# mRNA interferase (Actinomycetota): minibinder interface notes

Target, mRNA interferase from Actinomycetota (possibly one domain of it): MNPGTIWYAKPDPTVGREQTGRRPVLVVSSSDFARNIPDLVVAVPLTSRDRGLRHHISVVGDDTNLESETWALCEQVRAISRSRLDRMVGTVDRATLEAVRGVIATFLDL

Starting design, a 90-residue minibinder: MKERNLSPKKNYKIFQAIVEILKERLPEKDDRADNIVKLRATFLIVEYLKNEEKFKKRLRKVAKKLFKSEEVVEEVVEEVLKKLEEIVKQ

Co-folded model of the target and the binder:
């Protein structure tokens, strides 16, 4: 999985209160991580709902292929099975990926 | 310290072992606890593959954030190190 790619992800039936239905997610795990543990990705859910929070990062890029304004819900970052990634949608620009990764690093005290 | 070059299968087993050992001692085993431990384990496995001394230091830090007792922290660290050594040798 390449970092900065947007995918539709299937819900994980083993996780109780996770949002139902397919949802776009942004892959934030590195290429190096993907080579070493290809069955796992770290991803952030995306939403078209602007809640105005500082840690909800606007998703930007010429090739996102998203039809509406979109935000990354950084506090909802998860380590998920690669098998949950259904269909690639597009990519974010580097500034967006770096901003999202920066917020996650803060949350994990990295 | 030398970087480790293990198979993806072994790397995933190492990740799982870290998650299982950390989770077993938590008072709550719900989805939030599972996700937090998994996220921390993804960063720990990267350290393990690159620099084992840095990994040991980071692992202890993570355990201190999860557990109050210094005795439990050291038991968890020792259990992780022993289990990872077993996996690497297989």
């Amino acid at each position: 999985m390449n970092p900065g790619t947007i995918w539709y992800a299937k819900p994980d039936p083993t996780v109780g209160r996770e949002q139902t239905g397919r949802r776009p997610v942004l892959v934030v795990s590195s290429s190096d991580f993907a080579r070493n543990i290809p069955d796992l990705v770290v991803a952030v859910p995306l939403t078209s709902r602007d809640r105005g929070l500082r840690h909800h990062i606007s998703v930007v890029g010429d090739d996102t292929n998203l039809e509406s304004e979109t935000w990354a819900l950084c506090e909802q970052v998860r380590a998920i099975s690669r098998s949950r990634l259904d269909r690639m949608v597009g990519t974010v620009d580097r500034a967006t990926l770096e901003a999202v990764r920066g917020v996650i690093a803060t949350f994990l005290d990295l | 310290m030398k970087e480790r070059n293990l198979s993806p299968k072994k790397n995933y087993k190492i990740f799982q072992a870290i998650v299982e050992i950390l989770k077993e001692r938590l008072p709550e085993k719900d989805d939030r606890a599972d996700n937090i431990v998994k996220l921390r384990a993804t960063f720990l496995i990267v350290e393990y593959l690159k620099n084992e001394e840095k990994f040991k230091k980071r692992l202890r830090k993570v355990a201190k954030k999860l557990f109050k007792s210094e005795e439990v922290v050291e038991e968890v660290v020792e259990e992780v190190l022993k289990k990872l050594e077993e996996i690497v040798k297989q």

All structures and binding effects described here were computed from models, and none has been tested in the laboratory.

## Helix 2 beside Val77 and Arg78

The Asn35Tyr, Arg58Lys variant was scored against the parent, at this point the starting design, and its binding was predicted to be worse. Asn35, on binder helix 2, had hydrogen-bonded through its side chain to the backbone of target Val77 and packed against target Arg78. Tyr35 still lay against Arg78 but no longer made the hydrogen bond, and the neighboring salt bridge from binder Asp31 to Arg78 was missing as well. Arg58, on helix 3, had only grazed target Asp109 and Leu110, and Lys58 did little more. The lost polar contacts probably mattered most, though the two replacements were not separated. The parent stayed as it was.

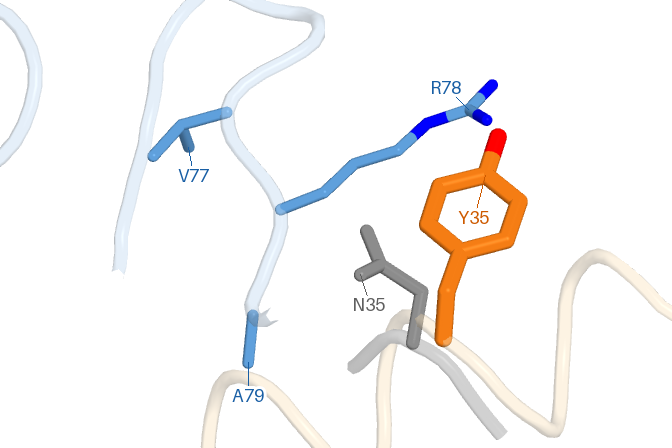
Asn35Tyr near target Val77, Arg78 and Ala79, with the old side chain in gray, the new one in orange and the target's residues in blue. Each close-up shows one of several predicted models, with close polar atoms joined by dashes; a bond that most other predictions lack is treated as absent in the text.

## Helix 1 at the Ile37–Pro38 loop, with its helix 2 neighbors

The predicted outcome of Pro8Asn with Phe43Gln for engagement of the target was a loss. In the parent, Pro8 on helix 1 rested on target Pro38, while Phe43 on helix 2 sat against target Leu108 and Leu110. Neither new side chain could be placed with confidence. Both replacements put a polar amide where a nonpolar side chain had met nonpolar residues, which is a likely reason for the loss, but the pair cannot be divided. The parent was kept.

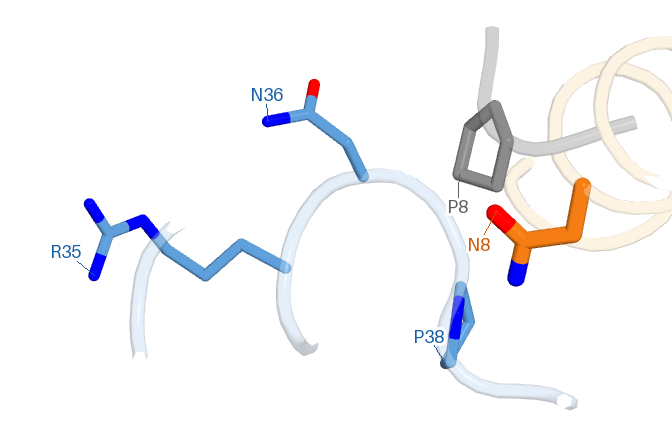
Pro8Asn near target Arg35, Asn36 and Pro38.

Tyr12Gln together with Ile45Ser was predicted to be strongly unfavorable for binding. Tyr12, on helix 1, had made only slight contact with target Ile37, whereas Ile45, on helix 2, packed firmly against that same residue. The model gave no dependable position for Gln12 or Ser45. Ile45 had the more substantial contact to lose, and a small polar serine is a poor substitute for it beside an isoleucine. That is an inference, since both positions changed at once. The parent did not change.

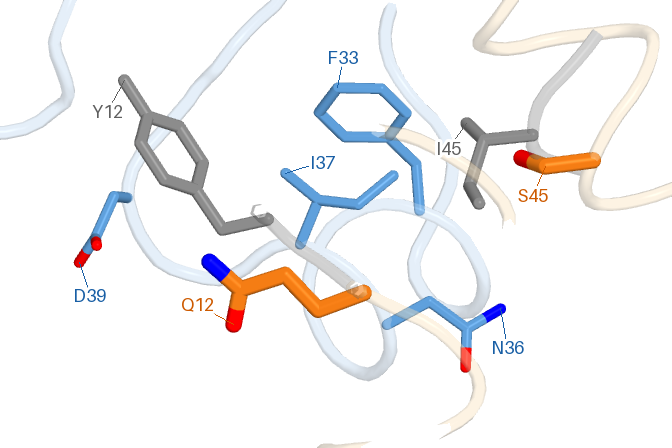
Tyr12Gln and Ile45Ser near target Phe33, Asn36, Ile37 and Asp39.

With Pro8Ala and Leu39Phe, the binder was predicted to grip the target far worse. Pro8 had covered target Pro38, and Leu39, in the middle of helix 2, had packed against target Val77 and Arg78. Neither Ala8 nor Phe39 held a well-defined position in the model. Phenylalanine is as nonpolar as leucine but bulkier, so size may have been the difficulty at position 39. The variant was dropped.

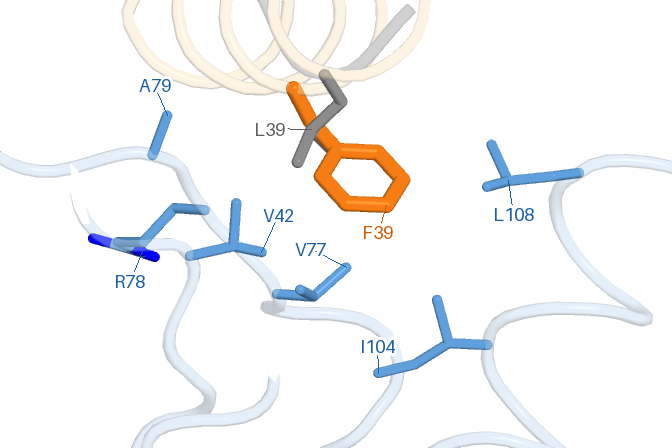
Leu39Phe near target Val42, Val77, Arg78, Ala79, Ile104 and Leu108.

As a result of Pro8Gln and Phe43Met, affinity was predicted to decrease. Gln8 still packed on target Pro38 and even added a side-chain hydrogen bond to the backbone of target Arg35. Met43 kept the parent's contact with target Leu110 but not the one with Leu108. The smaller nonpolar contact at position 43 may therefore have outweighed the new hydrogen bond, although no variant tested either replacement alone. The parent remained the starting design.

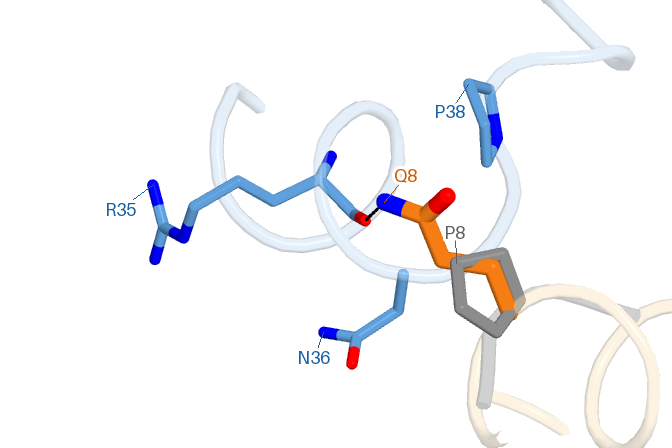
Pro8Gln near target Arg35, Asn36 and Pro38.

## The central face of helix 2

The Thr42Lys, Leu49Met variant was compared with the parent, and its binding was predicted to be far worse. Thr42 had nestled against target Phe33 and Val42, and Leu49, farther along helix 2, had packed on target Asn36. Both new side chains were poorly defined in the model. A long, charged lysine suits a nonpolar patch badly, which may explain much of the damage, but the share due to Met49 is unknown. The parent was retained.

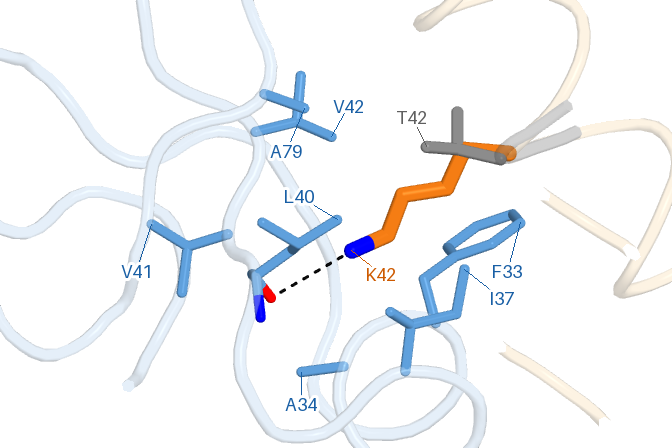
Thr42Lys near target Phe33, Ala34, Ile37, Leu40, Val41, Val42 and Ala79.

The predicted outcome of Phe15Met with Leu39Ala for engagement of the target was a large loss. Phe15, on helix 1, had packed against target Leu40, and Leu39 against target Val77 and Arg78. Neither replacement settled into a confident position. Alanine is much smaller than leucine and probably left part of the surface near Val77 uncovered, though Met15 could have contributed too. The parent went forward unaltered.

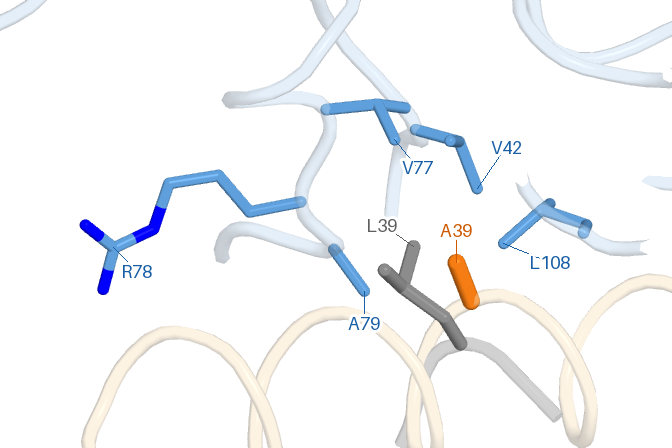
Leu39Ala near target Val42, Val77, Arg78, Ala79 and Leu108.

Asn35Val with Leu49Lys was predicted to be highly unfavorable for binding. Valine cannot make the side-chain hydrogen bond that Asn35 gave to the backbone of target Val77, and the model showed no reliable contact for it with target Arg78 either. Lys49 likewise had no clear placement where Leu49 had packed on target Asn36. The missing hydrogen bond is a reasonable partial explanation, but both positions had changed. The parent was unchanged.

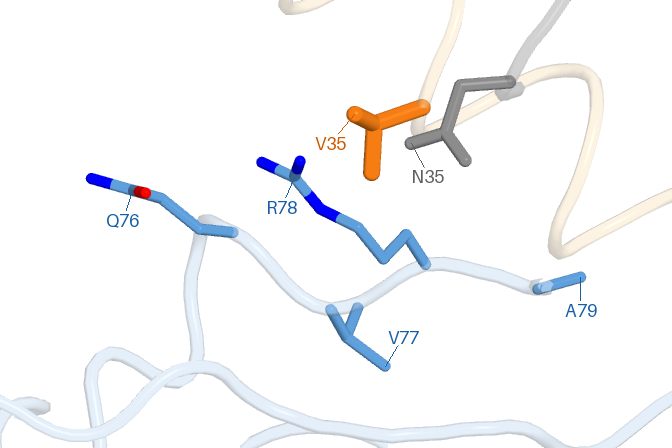
Asn35Val near target Gln76, Val77, Arg78 and Ala79.

With Ile45Ser and Val46Thr, the binder was predicted to grip the target worse. Ile45 had packed on target Ile37, while its neighbor Val46 had only brushed target Phe33. Ser45 and Thr46 were both left without a confident position. Each replacement made the helix more polar beside a nonpolar target residue, the likeliest source of the loss, though the two effects remain mixed. The parent stayed in place.

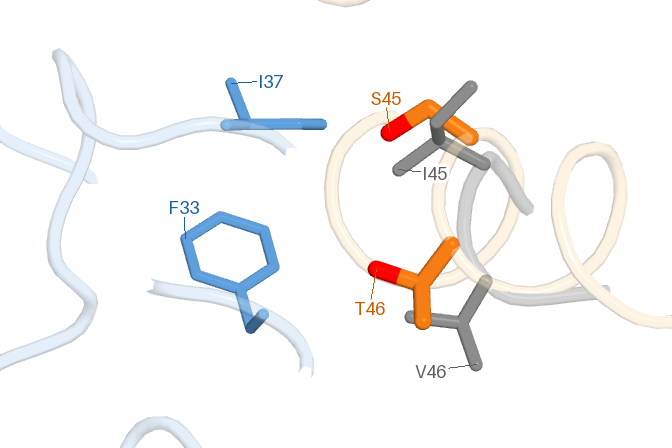
Ile45Ser and Val46Thr near target Phe33 and Ile37.

## Helix 2 from Arg78 to Phe33

As a result of Asp31Leu, affinity was predicted to decrease. This was a single replacement, so the effect belonged to position 31 alone. Asp31, near the start of helix 2, had formed a salt bridge with target Arg78. Leucine carries no charge to pair with that arginine, and its side chain had no well-defined position. The parent kept Asp31.

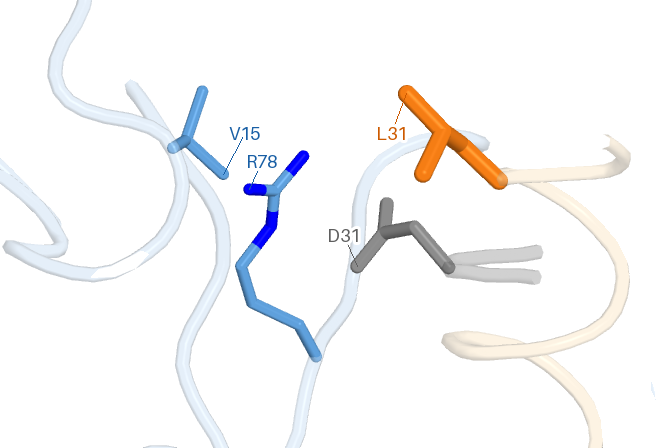
Asp31Leu near target Val15 and Arg78.

The Val46Leu, Arg60Lys variant was scored against the parent, and its binding was predicted to be better. Val46 had barely reached target Phe33, whereas the larger Leu46 packed properly against it. Position 60, on helix 3, had no steady contact with the target before or after the change. The gain therefore probably came from the added nonpolar contact at Phe33, although Lys60 was never tested by itself. Both replacements were carried into the new parent.

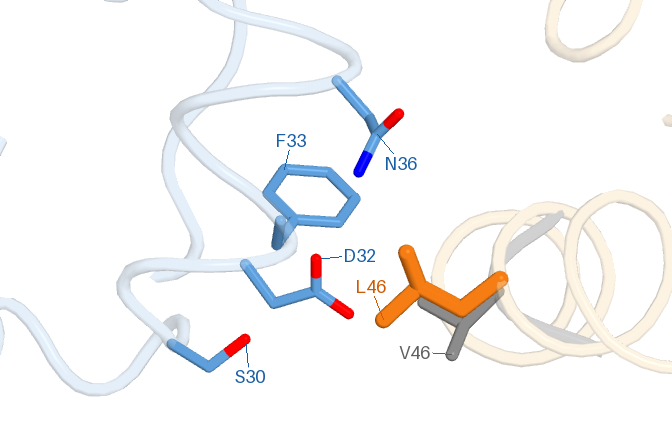
Val46Leu near target Ser30, Asp32, Phe33 and Asn36.

The predicted outcome of Tyr12Lys with Asp31Glu for engagement of the target was a loss. In the new parent, Tyr12 packed on target Leu40. Lys12 instead turned to target Asp39, packing against it and forming a salt bridge. Glu31 preserved the salt bridge with target Arg78 and also touched target Val15. On paper these contacts looked adequate, so they do not fully explain the result; losing the nonpolar contact with Leu40 may have cost more than the new charge pair returned. The parent was not replaced.

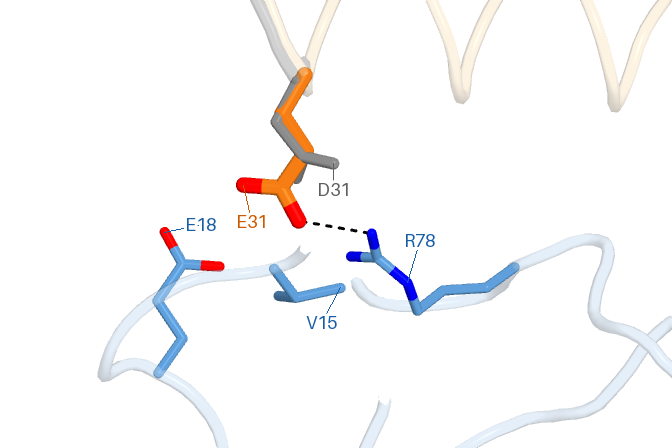
Asp31Glu near target Val15, Glu18 and Arg78.

Ile45Met with Lys50Ile was predicted to be very unfavorable for binding. Ile45 had packed on target Ile37, and Lys50, toward the end of helix 2, had formed a salt bridge with target Asp32. Neither Met45 nor Ile50 was confidently placed. Isoleucine has no charge to offer Asp32, which probably accounts for part of the loss, while the contribution of Met45 is unclear. The parent held.

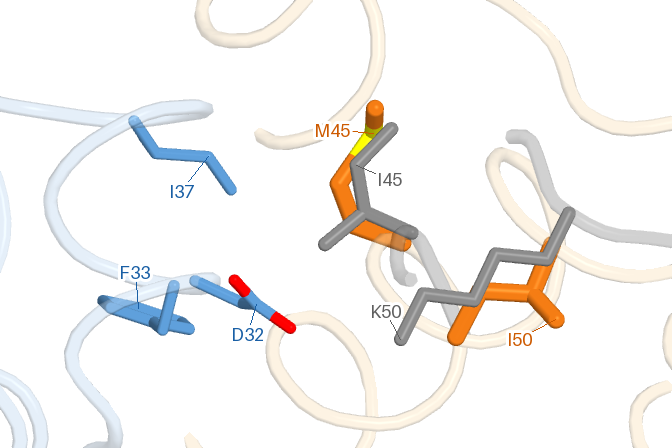
Ile45Met and Lys50Ile near target Asp32, Phe33 and Ile37.

With Leu39Val and Lys50Arg, the binder was predicted to grip the target better. Val39 still packed on target Val77, Arg78 and Leu108, giving up only the parent's contact with Ala79. Arg50 kept the salt bridge with target Asp32. No contact was gained at either position, so the contacts do not show where the improvement came from. Both replacements joined the parent.

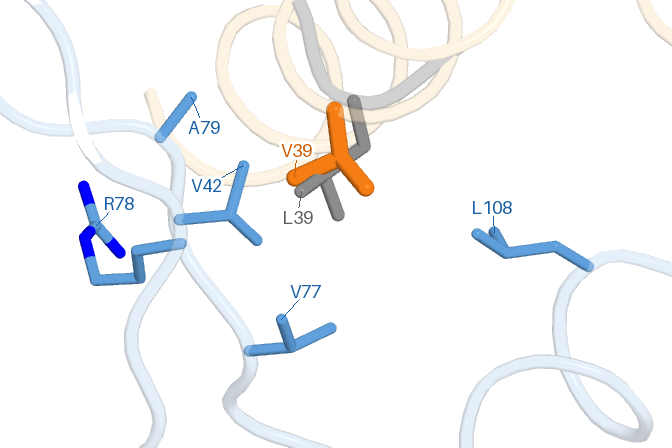
Leu39Val near target Val42, Val77, Arg78, Ala79 and Leu108.

## Helix 1 over Leu40, and helix 2 at Leu108

As a result of Tyr12Met, affinity was predicted to increase. This replacement was made alone. Tyr12 had packed only on target Leu40, while Met12 reached target Ile37 and Asp39 as well as Leu40. A nonpolar side chain suits Ile37 and Leu40, and the broader contact is the probable reason for the gain. Met12 became part of the parent.

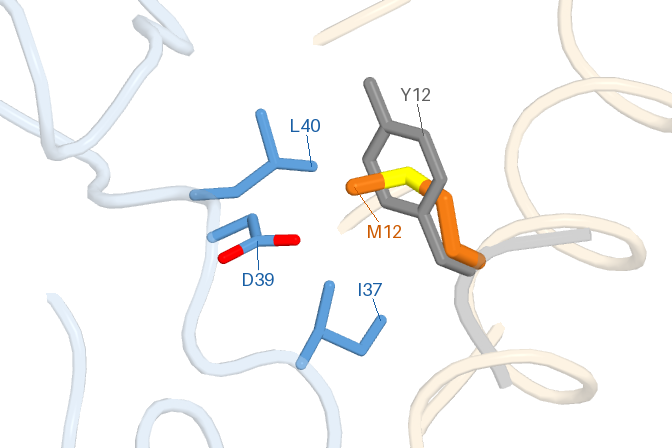
Tyr12Met near target Ile37, Asp39 and Leu40.

The Arg40Ala, Leu49Ile variant was measured against this parent in the same computed comparison, and its binding was predicted to be far worse. Arg40, on helix 2, had hydrogen-bonded through its side chain to the backbone of target Leu108 and packed on that residue. Ala40 kept some packing but could not make the hydrogen bond. Ile49 still packed on target Asn36, yet nearby Asn35 lost its contacts with target Val77 and Arg78. The lost hydrogen bonds are the likely cause, without showing which replacement disturbed Asn35. The parent was kept.

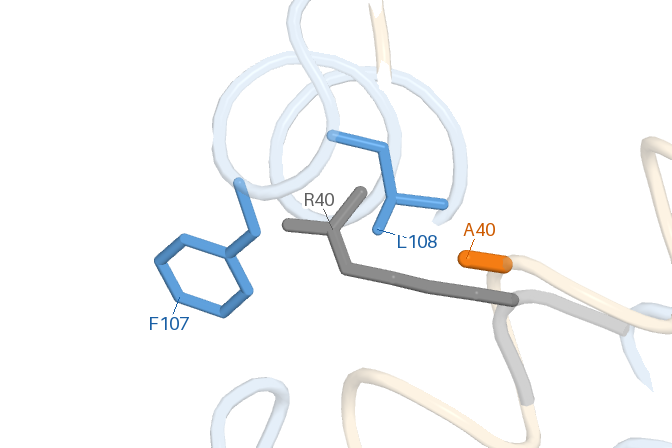
Arg40Ala near target Phe107 and Leu108.

The predicted outcome of Phe15Asn with Asp31Ser for engagement of the target was a large loss. Phe15 had packed on target Leu40, and Asp31 had paired with target Arg78. Neither Asn15 nor Ser31 had a dependable position. One replacement removed a large nonpolar side chain and the other a negative charge, and both probably hurt. The parent was left as it stood.

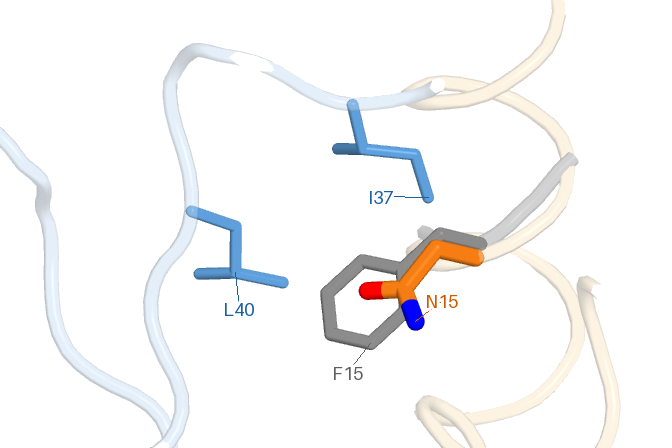
Phe15Asn near target Ile37 and Leu40.

The best design overall was thus the Tyr12Met variant, which also carried Val46Leu, Arg60Lys, Leu39Val and Lys50Arg. It was predicted to bind far better than the starting design.

Final design: MKERNLSPKKNMKIFQAIVEILKERLPEKDDRADNIVKVRATFLILEYLRNEEKFKKRLKKVAKKLFKSEEVVEEVVEEVLKKLEEIVKQ

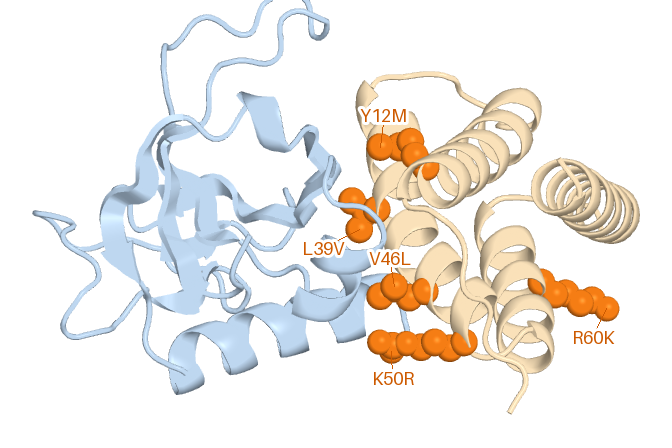
The whole final complex, with the target in pale blue, the binder in pale orange and the side chains that differ from the start as orange spheres.

## What this target wants from a binder

The predictions favored a nonpolar surface along binder helices 1 and 2, framed by a few well-placed polar and charged side chains.

On helix 1, methionine at position 12 was the clearest gain, reaching target Ile37 and Leu40. Phe15 also belonged over Leu40, and Pro8 on Pro38; every replacement tried at those two positions lost, though always alongside another.

On helix 2, the predictions favored leucine at 46 against Phe33 and isoleucine at 45 against Ile37. Valine was accepted at 39, while phenylalanine and alanine appeared only in losing pairs. Thr42, Phe43 and Leu49 were also best left alone, with the same doubt about paired changes.

Among the polar positions, Asp31 should keep its negative charge for target Arg78, as the leucine replacement showed on its own. A positive charge at 50 suited target Asp32. Asn35 and Arg40 appeared valuable for their side-chain hydrogen bonds to the backbones of Val77 and Leu108.

The main things to avoid were polar side chains facing Ile37, Phe33 or Leu40, and uncharged ones facing Arg78 or Asp32. A new hydrogen bond or salt bridge did not reliably make up for lost nonpolar contact.